# Mutating a minibinder against a NifU-like protein

The target is a Bacillales protein containing a NifU N-terminal domain, a family associated with iron–sulfur cluster assembly.

Target sequence: MYNAIISEHFMSPRNIGELEMPDERIKIGNPICGDTIHVGIELKDDLIFDIKYKAYGCAASIATASIFSEYVKGKTLQQIRDTPLADKETMLGELEPNQMHCYEILLELFHSLCLVKAV

Starting binder, 68 residues: QSFWDSFSDEDRELFELIQGPEGFIVKAYRAAKAAGDEAEVEEAKRELRALGSRHPDLADIFETFFAQ

The site comprises the target's N-terminal helix and flanking loops, from M1 to I16, together with Y56 to A59 and I62. All structures and affinity changes here are computed predictions, not experimental observations.

Each mutant is built from and compared with the reference, the best design so far, initially the starting binder. Residues below belong to the binder unless marked as the target's.

## 1. What follows from I18→R with I61→M?

The pair is expected to reduce affinity. In the reference, I18 in helix 1 only grazes target M11, whereas I61 in helix 4 nestles among target Y2, S7, F10, M11 and A59. The mutant cannot be placed reliably. Flexible methionine may fit that hollow poorly, or arginine's charge may be unwelcome nearby.

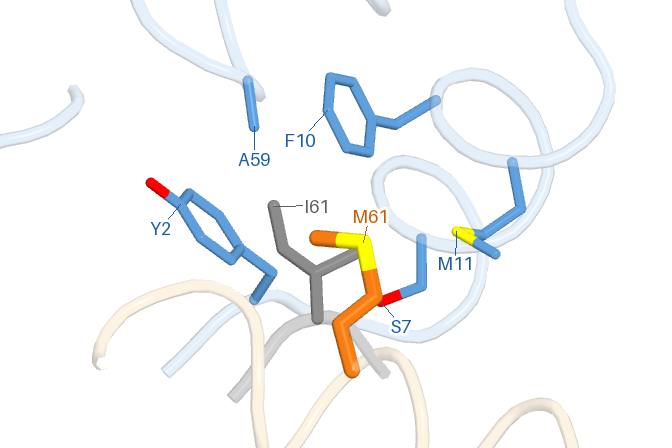
I61→M beside target Y2, S7, F10, M11 and A59, with the old side chain gray, the new one orange and target residues blue. Dashes in these pictures mark polar contacts in a single prediction; some don't hold up in repeat predictions, and the text doesn't count them.

## 2. How do I18→W and Q19→L fare?

Affinity is expected to fall. Loop residue Q19 hydrogen-bonds to the backbone of target F10 and rests against target P13. Leucine's side chain cannot make that bond, and tryptophan may crowd target M11, but without a dependable model of the complex both explanations are inferences.

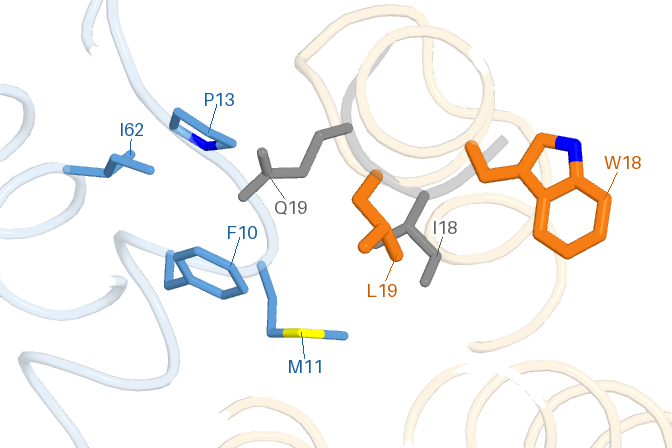
Q19→L and I18→W near target F10, M11, P13 and I62.

## 3. What about two leucines, F3→L and I61→L?

Little change in affinity is expected, so the reference stays. Loop residue F3 lies against target G57; L3 makes a backbone-to-backbone hydrogen bond there and touches target C58 and A59. L61 retains most of isoleucine's packing but loses target M11 and the hydrogen bond to target S7. Gains and losses may cancel.

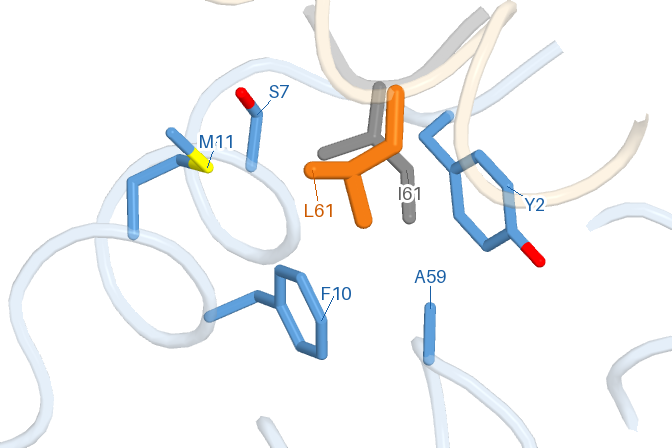
I61→L among target Y2, S7, F10, M11 and A59.

## 4. What do Q19→K and I61→Y do?

They are expected to reduce affinity, and no trustworthy binding arrangement emerges. Tyrosine may be too large for the space I61 fills beside target F10. Lysine can donate a hydrogen bond, but may not reproduce glutamine's bond to that residue's backbone.

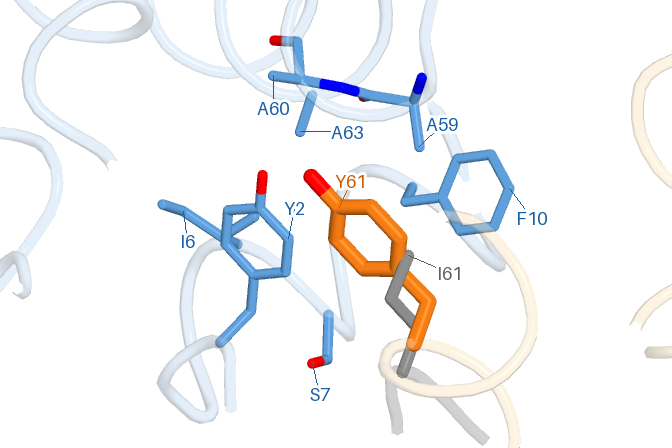
I61→Y with surrounding target residues including Y2, I6, S7, F10 and A59.

## 5. How does D57→Y with F65→K compare?

Lower affinity is expected. Both sit in helix 4, where D57 brushes target Y2 and F65 covers target M11 while making a backbone hydrogen bond with target S7. The new contacts are uncertain, but charged lysine is plausibly a poor substitute for a ring lying against methionine.

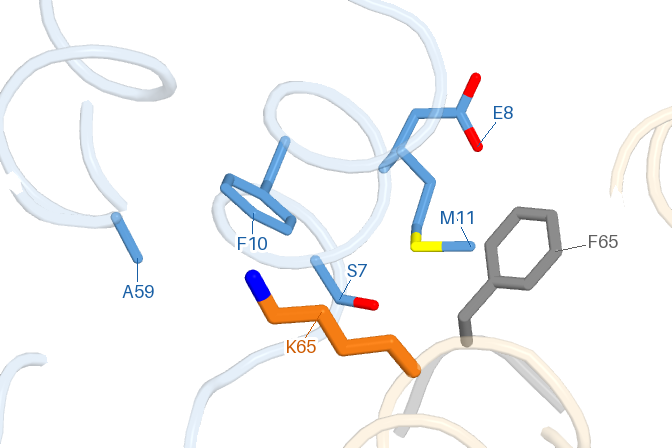
F65→K overlaid on the reference pose, near target S7, E8 and M11.

## 6. What is the effect of Q19→F and F65→Y?

This mutant is expected to lose affinity, and its position on the target is unresolved. Phenylalanine lacks the amide that bonds to target F10. Tyrosine keeps the ring beside target M11 but adds a hydroxyl that could be costly to bury. Either could be responsible.

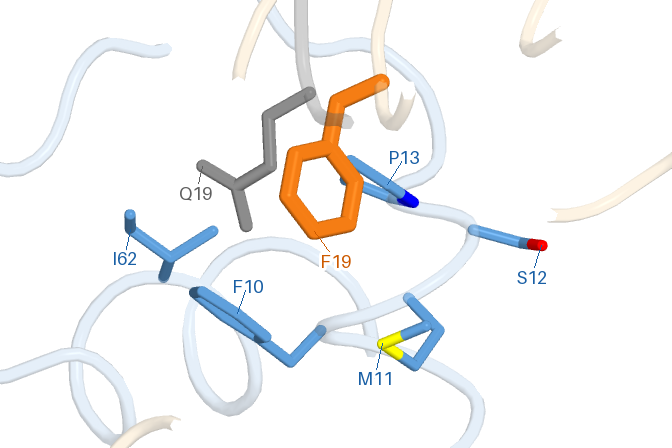
Q19→F beside target F10, M11, S12, P13 and I62.

## 7. What happens with L58→V and I61→K?

The expected result is reduced affinity. L58 and I61, both in helix 4, press against target F10. Valine shortens one side chain and lysine puts a charge into the other's largely nonpolar surroundings. That probably disrupts packing, though no reliable structure confirms it.

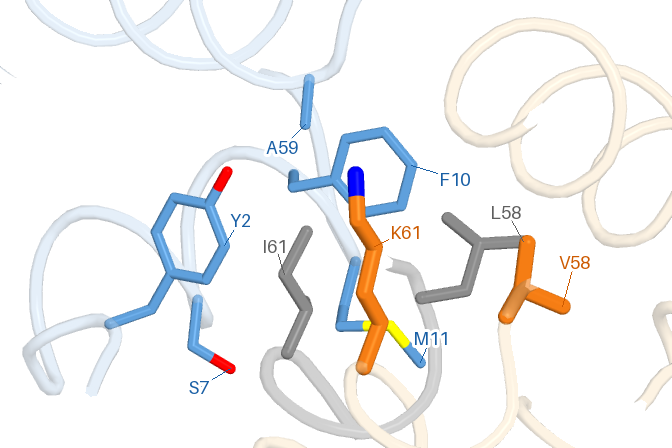
I61→K and L58→V overlaid on the reference pose, near target Y2, S7, F10, M11 and A59.

## 8. Do S2→T and F3→V change anything?

Affinity is expected to stay about level, and neither mutation is kept. T2, like serine, only skims target C33, and now also target G34. V3 leans on target C58 instead of G57. Together with mutant 3, this suggests that the binder's N-terminal loop tolerates smaller hydrophobic residues at position 3.

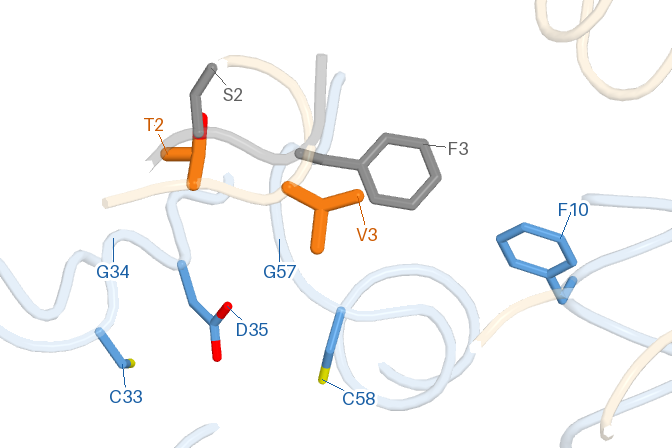
F3→V and S2→T near target C33, G34, G57 and C58.

## 9. Where do Q19→R and D60→E lead?

They are expected to leave affinity much the same, so the reference stands. R19 preserves the hydrogen bond to the backbone of target F10 and packs against that residue instead of target P13. In helix 4, E60 meets target Y2 as aspartate does. Each replacement seems to do its predecessor's job.

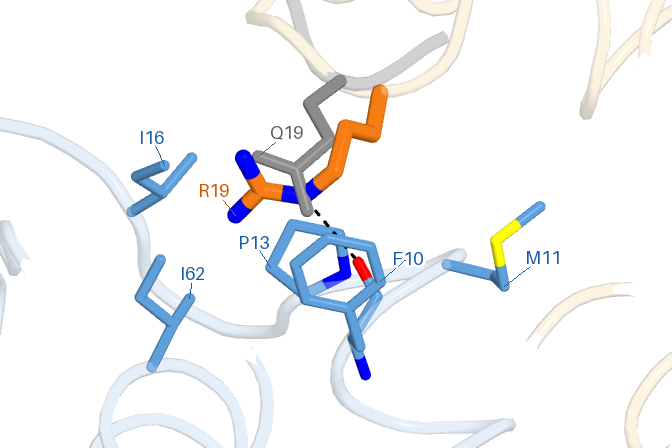
Q19→R beside target F10, M11, P13, I16 and I62.

## 10. What comes of V26→L with F65→R?

A drop in affinity is expected. V26, in helix 2, and F65 both contact target M11 in the reference. Leucine may overfill its space, and arginine trades a nonpolar ring for a charge. The mutant's placement is too uncertain to distinguish these effects.

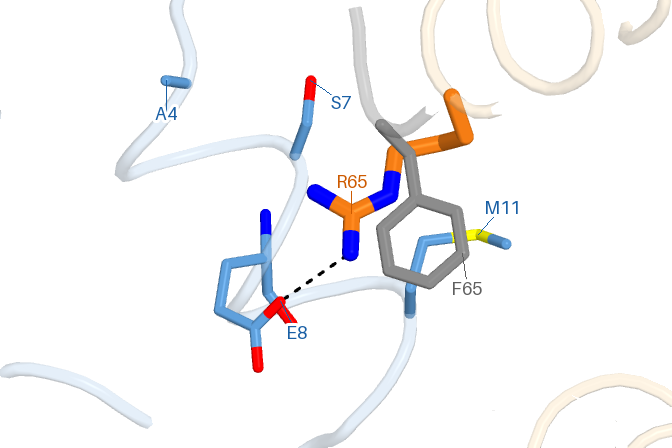
F65→R near target A4, S7, E8 and M11.

## 11. How do E22→D and G23→N fare?

They are expected to enhance affinity greatly, and this mutant becomes the reference. Both lie in the loop before helix 2. Position 22 makes no lasting target contact before or after, but N23 hydrogen-bonds to the backbone of target M11, where glycine offers nothing. Elsewhere, F15 gains target I62, and I61 exchanges target M11 for target I6.

Backbone carbonyls at the end of a helix often lack partners, so an amide donor suits this spot. N23 is the likelier contributor, although the two mutations are not tested separately.

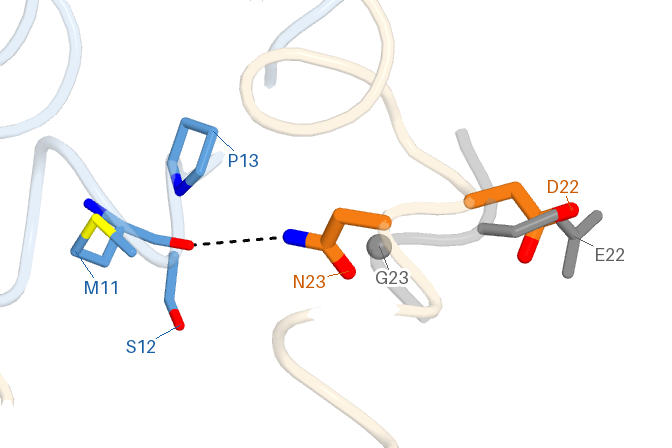
G23→N and E22→D beside target M11, S12 and P13.

## 12. What do S2→V and T64→I do?

The pair is expected to reduce affinity sharply. V2 gives up only faint contacts. In helix 4, I64 touches target Y2 and S7 but lacks threonine's hydrogen bond to the target Y2 backbone. D60 also loses target Y2, Q68 loses target A4, and I61 shifts from target I6 back to target M11. The hydroxyl may therefore help seat this whole helix.

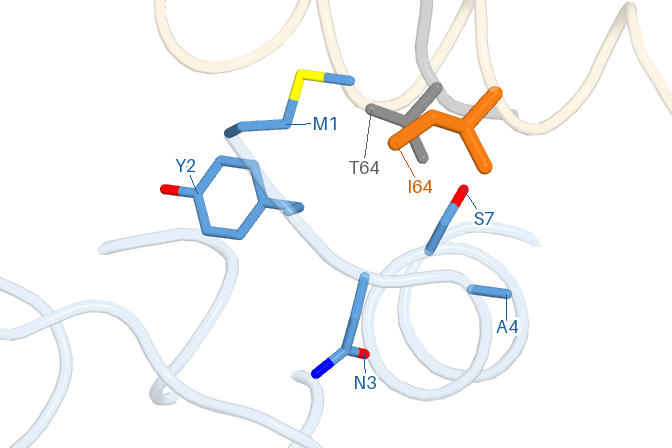
T64→I beside target M1, Y2, N3, A4 and S7.

## 13. What follows from F15→W with F65→L?

Much lower affinity is expected, with no credible model of the complex. In the reference, F15 in helix 1 fits against target F10 and I62, and F65 against target M11. Tryptophan could crowd the first patch, while leucine may cover the second less well despite being hydrophobic.

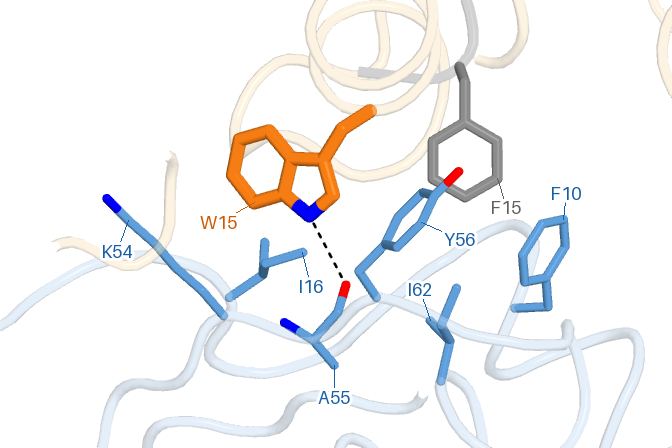
F15→W with target residues including F10, I16, Y56 and I62.

## 14. What about two serines, N23→S and D60→S?

Affinity is expected to fall steeply. S23 scarcely reaches target M11 and loses the bond to its backbone. S60 replaces packing against target Y2 with a bond to that residue's backbone, but D57 loses both its hydrogen bond and its packing there. I61 again trades target I6 for target M11. Polarity alone seems insufficient, and reach probably matters too.

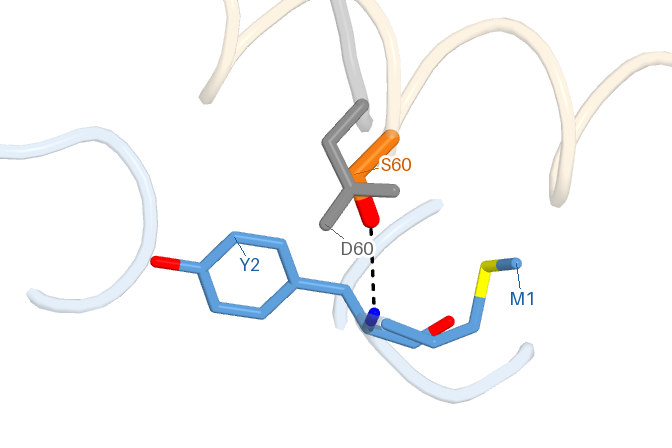
D60→S beside target M1 and Y2.

## 15. How does D60→V with Q68→I compare?

It is expected to reduce affinity substantially. In the reference, D60 rests on target Y2 and the terminal Q68 on target A4. The mutant has no reliable placement, so contacts cannot explain the loss. Branched hydrophobic residues may suit this edge poorly, and valine may unsettle helix 4.

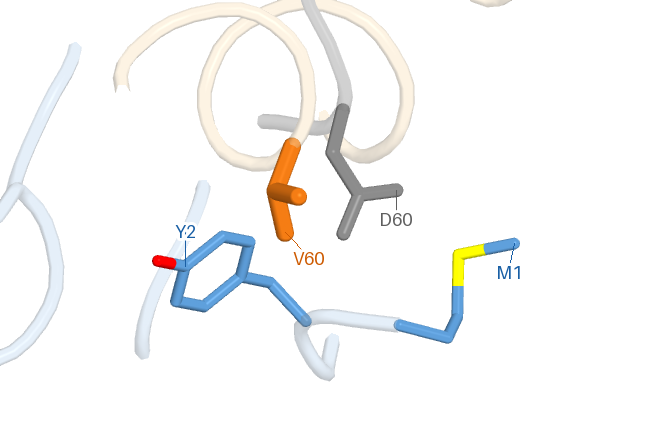
D60→V overlaid on the reference pose, beside target M1 and Y2.

## 16. What is the effect of V26→T and D60→E?

Enhanced affinity is expected, and both mutations join the reference. Threonine, similar in shape to valine, keeps the packing against target M11 and adds a hydrogen bond to its backbone. E60 maintains contact with target Y2, and I61 regains target M11. Since D60→E also appears in the neutral mutant 9, T26 is the more plausible source of the gain, though it is never tested alone.

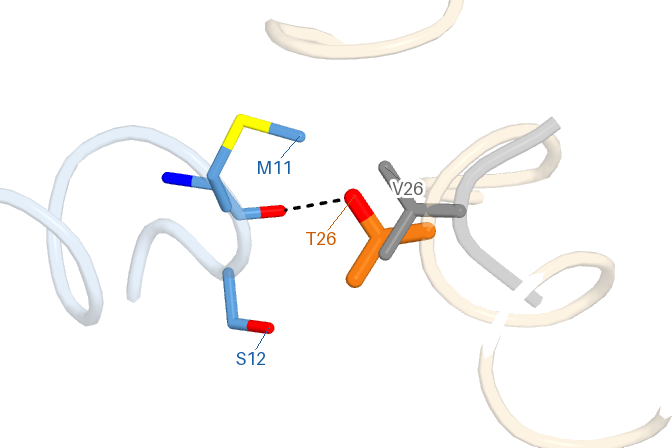
V26→T beside target M11 and S12.

## 17. What happens with G20→W and N23→L?

A large reduction in affinity is expected, and the bound arrangement is uncertain. Leucine resembles asparagine in size but cannot supply its bond to target M11. G20 only brushes target I16, and tryptophan there might clash or distort the loop.

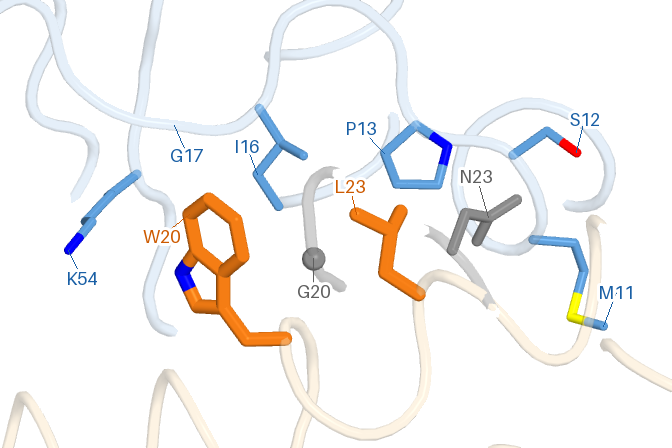
N23→L and G20→W near target M11, S12, P13 and I16.

## The resulting design

The best design is mutant 16, which carries E22→D, G23→N, V26→T and D60→E and is expected to have far higher affinity than the starting binder.

Final sequence: QSFWDSFSDEDRELFELIQGPDNFITKAYRAAKAAGDEAEVEEAKRELRALGSRHPDLAEIFETFFAQ

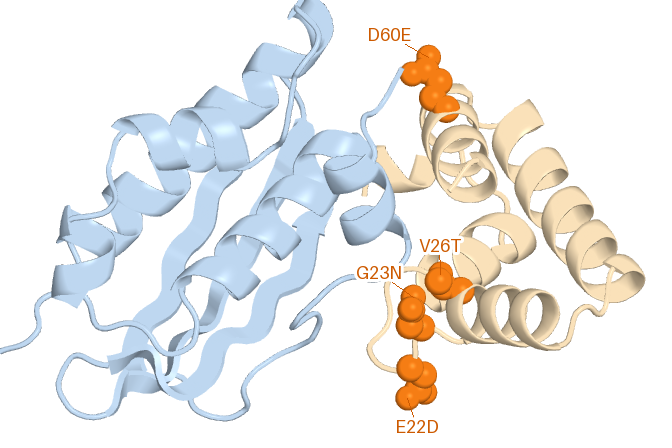
The final complex, with the target pale blue, the binder pale orange and side chains that differ from the start as orange spheres.

## What this target wants from a binder

The predictions favor a closely fitted hydrophobic center: F15 and L58 against target F10, I18, F62 and F65 against target M11, and I61 spanning both. Leucine appears tolerable at 61, whereas mutants with methionine, tyrosine or lysine there fare worse, as does every mutant replacing F65. Because mutations come in pairs, these individual preferences remain inferences.

Around that center, the predictions favor hydrogen-bond donors that reach the target's backbone: glutamine or arginine at 19 for target F10, asparagine at 23 and threonine at 26 for target M11, and threonine at 64 for target Y2. D57 and an acidic residue at 60 also meet target Y2, while R30, never varied, forms a salt bridge with target E8. Positions 2 and 3 seem more forgiving.

The modelled results argue against adding charge or bulk to the center, shortening N23, or replacing the surrounding polar residues with hydrophobic ones.